# Fitting a minibinder to the charged helices and exposed loop of a TIR domain protein

This site poses two chemical problems at once. One part is helical and crowded with arginine, lysine and glutamate, so an incoming charge can meet a partner or a like charge. The other is an N-terminal loop mixing greasy side chains with asparagines. The target is the toll/interleukin-1 receptor (TIR) domain-containing protein of Lacrimispora indolis, and the binder is a helical protein of 93 residues. Every structure and binding outcome here is computed, not measured.

Target sequence: MMANNMIINSGVINGNVIQKSAAGTPLTAEKESQKTGGGISSKYKYDVGISYASEQERYVTRVAKILEKENLRVFFAPNREEEFLGRDMITEFYDIYRYESMFVACFVSRDYLDKDITMHEAKTAMLREKEEKRNCLIPVYFGGSRLKELDPDIHFLDADRLREVEVAEKIKIIIHSFEKRNR

Starting binder: SEEEFLEFKRLALEELEKEADDEDIEFLRDEVEAYFEALREYARENGVFYENLGEEFYKEFAANAREYFDRYFDDDEVEVIMSVLKKGWEKLQ

Folding the sequences together gives this model.
């Protein structure tokens, strides 16, 4: 056999297909894992803070783990309601969503919309967008749920259509694009 | 061939079903299936499939699959995936 007549080891497996399987818009393939100079990311403790309702914890946990494995700084508090019984969760996490996270990813389900704590977190991120004059809130929607306060034309992530890997990759792309524009 | 590739996919996913009563198995299945479909799409777009899915194919396939899945999954999850891929390929033979 002179050579295999397939290009599996050169194109499909080493890059292009892997990025497509993550629902990837072509990312600028910079060596993200290699450089962490100063710049805009040093102003924040987290690249993304996660806001979610416990009913979606399994999906959200997988997204958070993938982002962490990709070397992003993620705020994710599992078992939030049980671990913070008797404490003011709104006050406890306010600074994270208000100041310390470069982006806030809101995993918006019907459960999310029905809870005061999660809606407070989303509104904190919306206030921050107005003050900083930039997009800070990344909406990830389940089951047709929507944040009515956001412009319906705003680009969002659809958790009913996207796999956890795809959501994580799109969040990473948003963060890295912002970092490149604001070095 | 594309027919052999689809049979390999079917056998591998069948093996994955046998591995799990774990709540995460549907997640792993979705990702393995997406991986197979991405490879099939690429091979169709470029007009290339191995004539036979023999040992030379599998050596390259397994190495690239491990590199991909290592990016997103924990070591124990990757080992489950790689075991399933090998069993599926062995049954194809």
């Amino acid at each position: 056999m002179m050579a295999n007549n397939m290009i599996i080891n050169s194109g499909v497996i080493n890059g292009n297909v892997i990025q497509k399987s993550a629902a990837g818009t072509p990312l600028t393939a910079e060596k993200e894992s290699q450089k962490t100079g100063g710049g805009i990311s040093s102003k924040y403790k987290y690249d993304v803070g996660i806001s979610y309702a416990s009913e979606q914890e399994r999906y959200v946990t997988r997204v958070a783990k993938i982002l962490e494995k990709e070397n992003l700084r993620v705020f994710f508090a599992p078992n939030r309601e049980e671990e913070f019984l008797g404490r003011d969760m709104i006050t406890e996490f306010y600074d994270i969503y208000r100041y310390e996270s470069m982006f806030v990813a809101c995993f918006v389900s019907r459960d999310y919309l029905d809870k005061d704590i999660t809606m407070h977190e989303a509104k904190t991120a919306m206030l921050r967008e107005k003050e900083e004059k930039r997009n800070c809130l990344i909406p990830v929607y389940f089951g047709g749920s929507r944040l009515k306060e956001l412009d319906p034309d705003i680009h969002f992530l659809d958790a009913d259509r996207l796999r956890e890997v795809e959501v994580a990759e799109k969040i990473k792309i948003i963060i890295h694009s912002f970092e490149k524009r604001n070095r | 061939s594309e027919e052999e590739f689809l049979e390999f996919k079917r056998l591998a996913l069948e093996e994955l079903e046998k591995e799990a009563d774990d709540e995460d198995i549907e997640f792993l299945r979705d990702e393995v299936e997406a991986y197979f479909e991405a490879l099939r799409e690429y091979a169709r777009e470029n007009g290339v499939f191995y004539e036979n899915l023999g040992e030379e194919f599998y050596k390259e396939f397994a190495a690239n699959a491990r590199e991909y899945f290592d990016r997103y999954f924990d070591d124990d999850e990757v080992e489950v995936i790689m075991s399933v891929l090998k069993k599926g390929w062995e049954k194809l033979q």

Initially, the binder's Phe27 and Tyr72 rest on the target's helices, its Asp24, Glu31 and Glu77 pair with target arginines, and its Leu39, Tyr42, Ala43, Val48 and Tyr50 meet the target's loop. Each design is compared with the working design, the best so far.

## Design 1: Y50W and E56I

Under Y50W and E56I, predicted affinity hardly moves. In a binder loop, the larger indole trades Tyr50's contact with target Met6 for one with Asn4 as the pose shifts. Position 56, in helix 3, has no lasting contact with either side chain. Neither edit is kept.

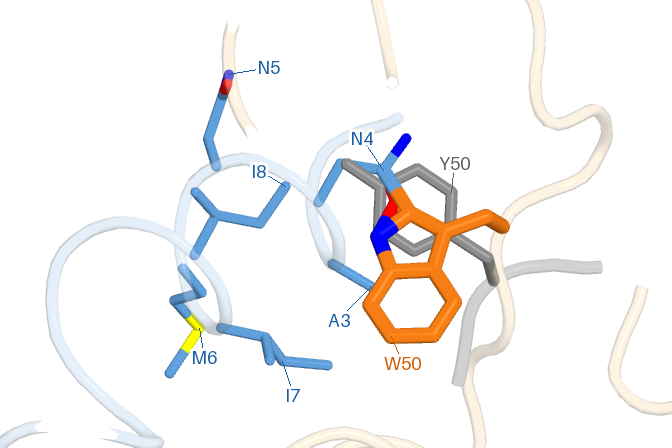
Y50W near target Asn4 and Met6, with the old side chain gray, the new one orange and target residues blue. Each close-up shows one of several predicted models, with close polar atoms joined by dashes; a bond that most other predictions lack is treated as absent in the text.

## Design 2: Y68V and R71V

The outcome of Y68V and R71V is a predicted loss of binding. In helix 3, Tyr68 has no stable target contact and Arg71 only grazes target Lys69, Glu70 and Glu169. The variant cannot be placed reliably, so contacts offer no explanation, though valine's poor helix propensity may matter. Both are dropped.

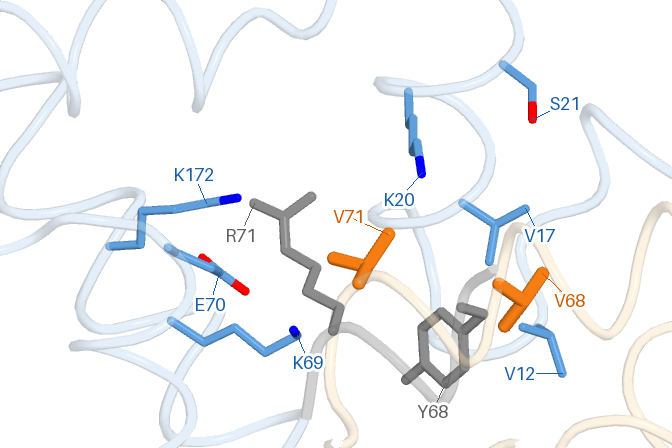
R71V and Y68V with target Val12, Val17, Lys69 and Glu70.

## Design 3: V48I and E51L

After V48I and E51L, the binder is expected to bind as before. The longer loop residue Ile48 moves from target Asn5 and Met6 to Ile8 and Asn9, while position 51 stays unengaged. In the shifted pose, binder Glu23 gains a backbone hydrogen bond to target Arg58 and binder Tyr72 reaches target Glu70, without evident benefit. The working design stands.

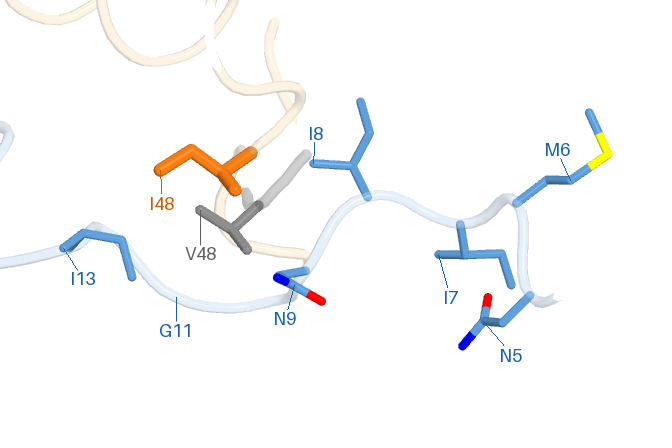
V48I beside target Asn5, Met6, Ile8 and Asn9.

## Design 4: E60H and R71F

The variant carrying E60H and R71F is modelled as a far weaker binder. Both edits swap helix 3 charges for rings, and Glu60 originally only brushes target Asn4. Phenylalanine may suit the charged surroundings of position 71 poorly, but without a trustworthy pose that is conjecture. Both are discarded.

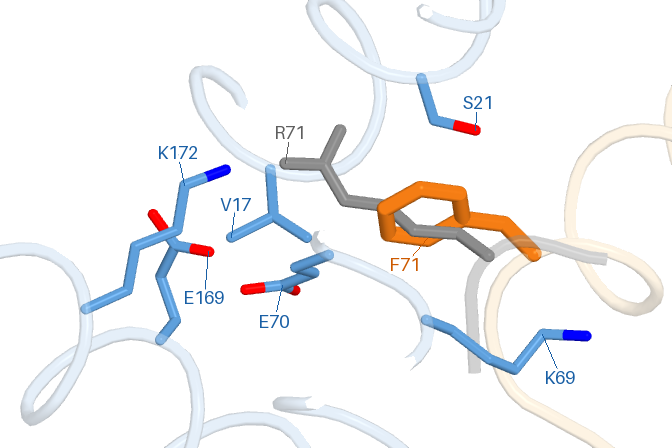
R71F near target Lys69, Glu70 and Glu169.

## Design 5: D30K and R71K

D30K and R71K are predicted to stabilize the complex. In helix 2, Asp30 merely skims target Arg163, whereas Lys30 forms a salt bridge with neighbouring Glu164. Lys71 keeps its positive charge and lies lightly against target Asn14 and Lys69. The new bridge is the plausible cause, although neither edit is tested alone. Both enter the working design.

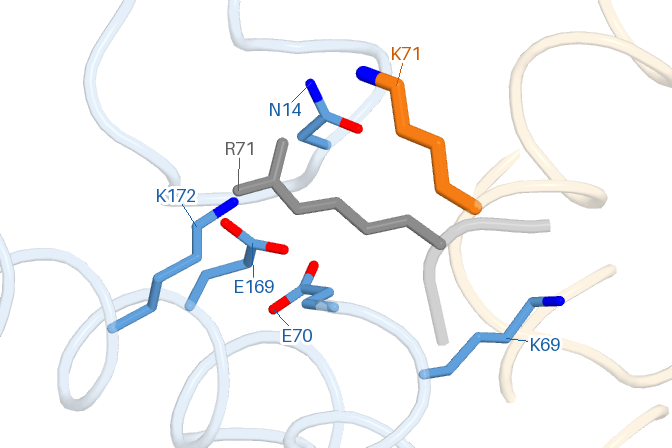
R71K among target Asn14, Lys69, Glu70 and Glu169.

## Design 6: Y42F and E60N

With Y42F and E60N, computed affinity stays about level. Lacking its hydroxyl, the helix 2 ring leaves target Met6 and Val12 for Val17 in a shifted pose, exchanging one greasy surface for another. Position 60 has no persistent contact before or after. Neither is retained.

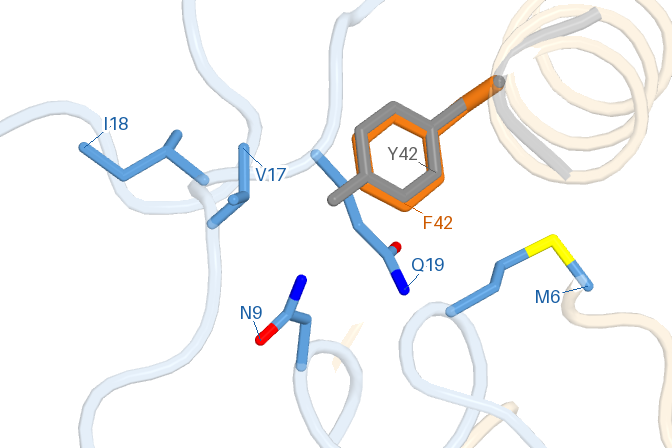
Y42F near target Met6 and Val17, with the old binder laid onto the new pose.

## Design 7: F27N and Y35R

F27N and Y35R bring a predicted loss of binding. In helix 2, Phe27 covers target Arg62, Glu164 and Val165, while the small, polar Asn27 scarcely reaches the first two. Arg35 gives up Tyr35's contact with target Ile13, and the binder's Asp24 loses its bridge to Arg62. New contacts from binder Tyr42 and Phe73 apparently cannot compensate, and the edits are dropped.

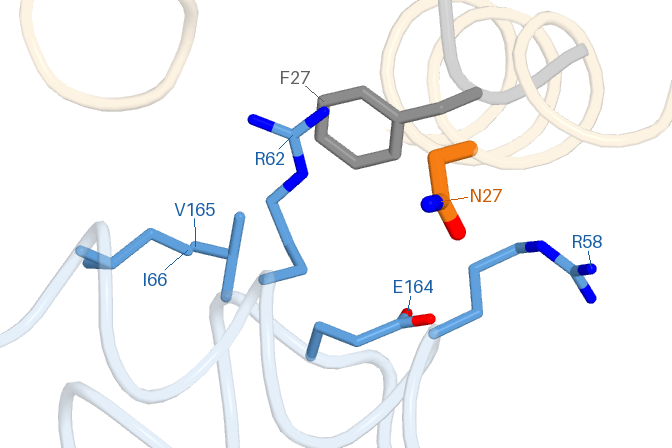
F27N facing target Arg62, Glu164 and Val165.

## Design 8: E23D and Y50G

After E23D and Y50G, binding is expected to be much the same. In the binder's loops, the shorter Asp23 keeps Glu23's contact with target Arg58 and adds a salt bridge. Tyr50 has no steady partner by now, which may be why losing its ring is tolerated. The working design is unchanged.

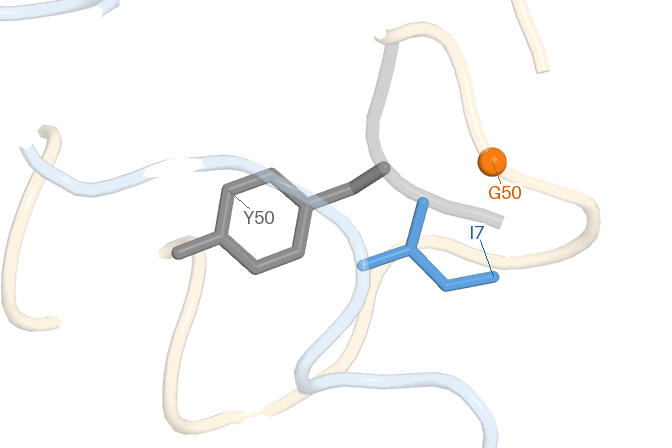
Y50G near target Ile7, with the old binder laid onto the new pose.

## Design 9: E31D and A38S

The model rates the E31D and A38S variant a weaker binder. In helix 2, Glu31 bridges to target Arg163 and lies against both it and Val165. Asp31, a methylene shorter, keeps the bridge but loses the packing and sits near the like charge of target Glu164, a likely penalty. Ser38 adds only a glancing contact with target Ile13. Neither is kept.

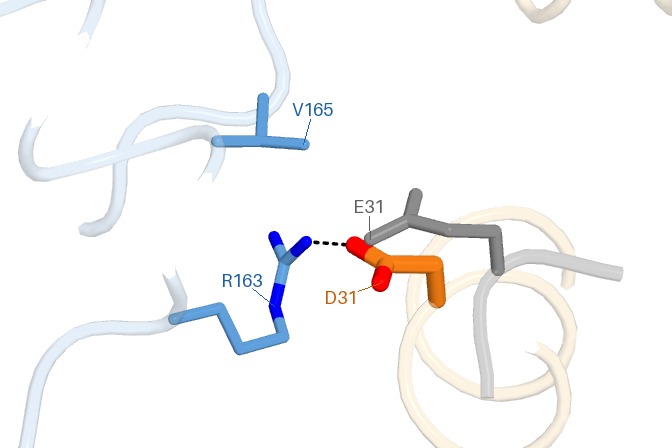
E31D with target Arg163 and Val165.

## Design 10: E67Q and F73M

E67Q and F73M are computed to stabilize the complex. Neutral Gln67, in helix 3, just reaches target Leu27, where glutamate had no regular partner. Met73, in a loop, grazes target Lys69 as phenylalanine did. The pose shifts and binder Glu31 loses its packing against target Arg163, so the contacts do not explain the gain. Both edits are carried forward.

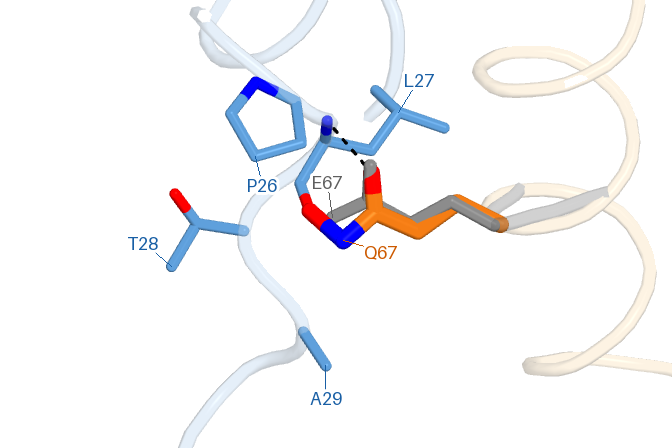
E67Q near target Pro26 and Leu27, with the old binder laid onto the new pose.

## Design 11: Y72L and D74E

Under Y72L and D74E, predicted affinity falls steeply. Tyr72, in helix 3, spans target Ile66, Val165 and Glu169 and hydrogen-bonds to that glutamate. Leucine, with neither ring nor hydroxyl, retains only Val165, and the binder adopts a different pose. The loop residue Glu74 gains just faint contact with target Lys65 and Lys69. Losing the tyrosine is the likelier cause, and both are discarded.

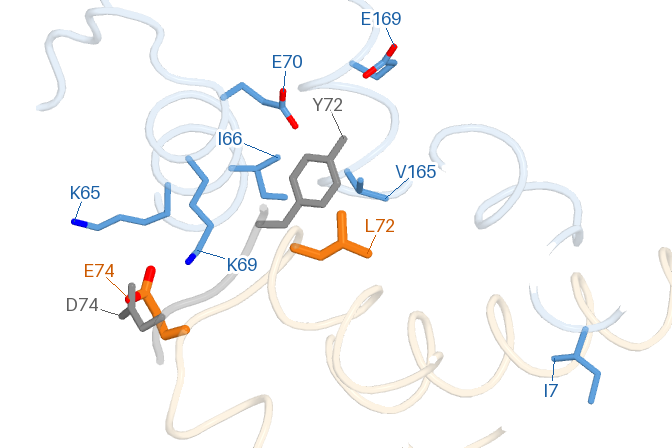
Y72L and D74E with target Lys65, Ile66, Lys69, Val165 and Glu169.

## Design 12: N64L and L92V

The outcome of N64L and L92V is no real change in predicted binding. In helix 3, Asn64 skims target Val17, while the greasier Leu64 settles on Met6. Binder Glu23 loses a backbone hydrogen bond to target Arg58 in the shifted pose, perhaps offsetting this. Position 92, in helix 4, stays out of contact. The working design stands.

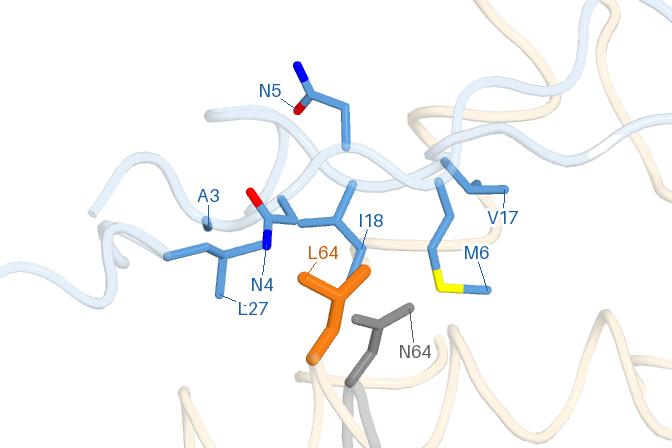
N64L near target Met6 and Val17.

## Design 13: Y35F and V48L

After Y35F and V48L, the binder is predicted to bind more tightly. Neither old side chain has a steady contact at this stage. Now Phe35 lies on target Ile13, and Leu48 on target Asn4 and Ile7. As the pose shifts, binder Phe27, Leu39 and Tyr42 pick up target Ile66, Ile8 and Ile7 respectively. Broader burial of isoleucines probably explains the gain, which belongs to the pair. Both join the working design.

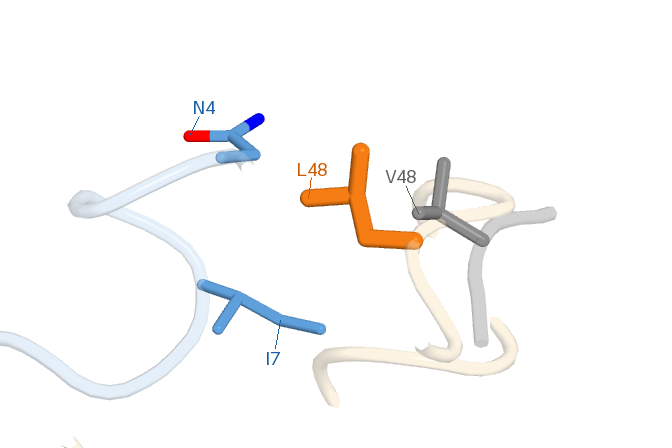
V48L with target Asn4 and Ile7, with the old binder laid onto the new pose.

## Design 14: L39Q and D70S

The L39Q and D70S variant is modelled as a weaker binder. In helix 2, Leu39 sits on target Ile8 and Ile13, whereas polar Gln39 only brushes Ile7. Binder Phe35, Tyr42 and Asn64 also lose contacts with the target's loop, suggesting a loosened hydrophobic cluster. Ser70, in helix 3, preserves Asp70's backbone hydrogen bond to target Lys69. Both are dropped.

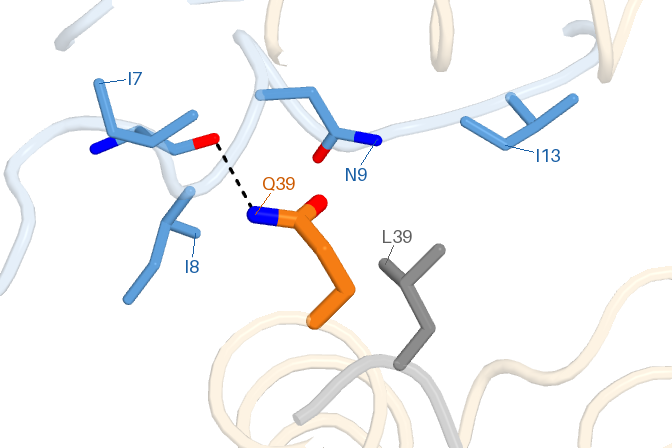
L39Q among target Ile7, Ile8 and Ile13.

## Design 15: E23D and L39Q

E23D and L39Q leave the modelled complex about as stable as before. Asp23 turns a slight contact with target Arg58 into a salt bridge. Here Gln39 holds target Ile8 and hydrogen-bonds to the Asn9 backbone, although target Ile13 loses binder positions 35 and 39, and Val12 loses Tyr42. Polar gains may balance lost packing, so glutamine is not necessarily costly. Neither is kept.

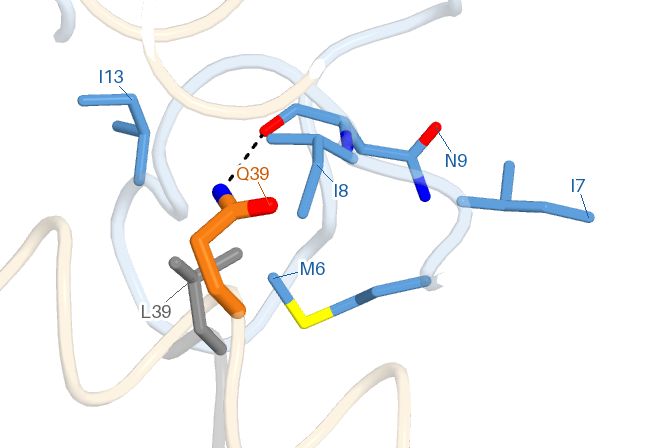
L39Q beside target Ile8, Asn9 and Ile13.

## Design 16: N64L and D70S

With N64L and D70S, computed affinity drops sharply. Position 64 moves from target Ile8 to Ile7, and binder Phe27, Leu39 and Tyr42 lose Ile66, Ile8 and Ile7 respectively. Ser70 again keeps the backbone bond. D70S features in both this loss and design 14, while its partners are tolerated in other pairings. That makes it suspect, though its own contact does not show why. Both are discarded.

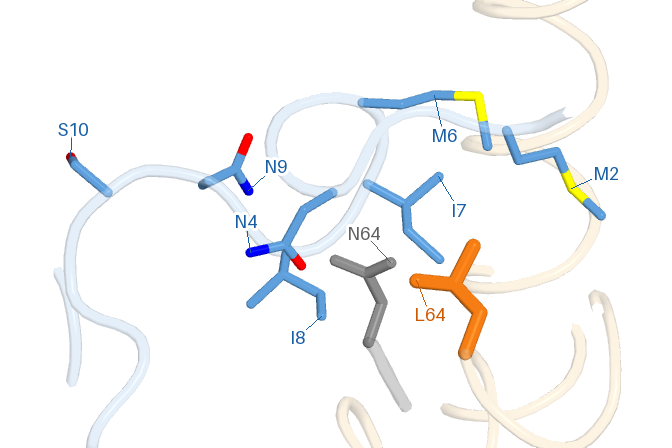
N64L near target Ile7 and Ile8.

## What this target wants

The best binder is design 13, carrying D30K, Y35F, V48L, E67Q, R71K and F73M. It is predicted to bind far better than the start, with a confidently modelled interface.

Final binder: SEEEFLEFKRLALEELEKEADDEDIEFLRKEVEAFFEALREYARENGLFYENLGEEFYKEFAANARQYFDKYMDDDEVEVIMSVLKKGWEKLQ

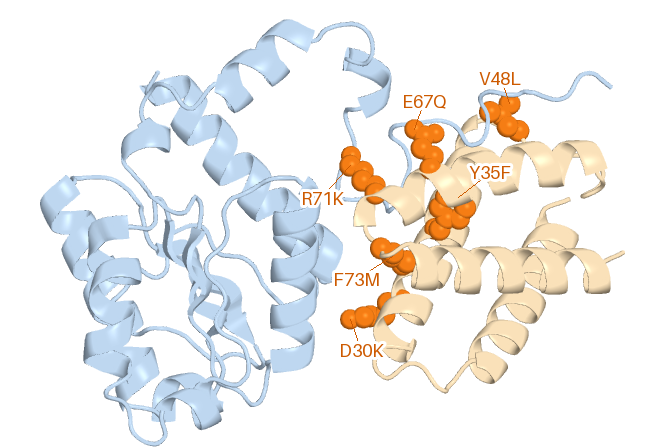
The final complex, with the target pale blue, the binder pale orange and side chains that differ from the start as orange spheres.

Against the target's helices, the predictions favor aromatic binder residues: Phe27 over Arg62, Ile66, Glu164 and Val165, and Tyr72 over Ile66 and Val165 with a hydrogen bond to Glu169. Matched charges surround them, with binder Asp24 and Glu77 pairing with target Arg62, Lys30 with Glu164, and the full-length Glu31 with Arg163.

Against the target's loop, they favor binder Phe35, Leu39, Tyr42 and Leu48, which together cover Ile7, Ile8, Val12 and Ile13. Because edits come in pairs, individual assignments remain inferences. The predictions argue against shrinking the aromatics at 27 and 72, shortening Glu31, putting arginine at 35 or serine at 70, and making position 71 hydrophobic.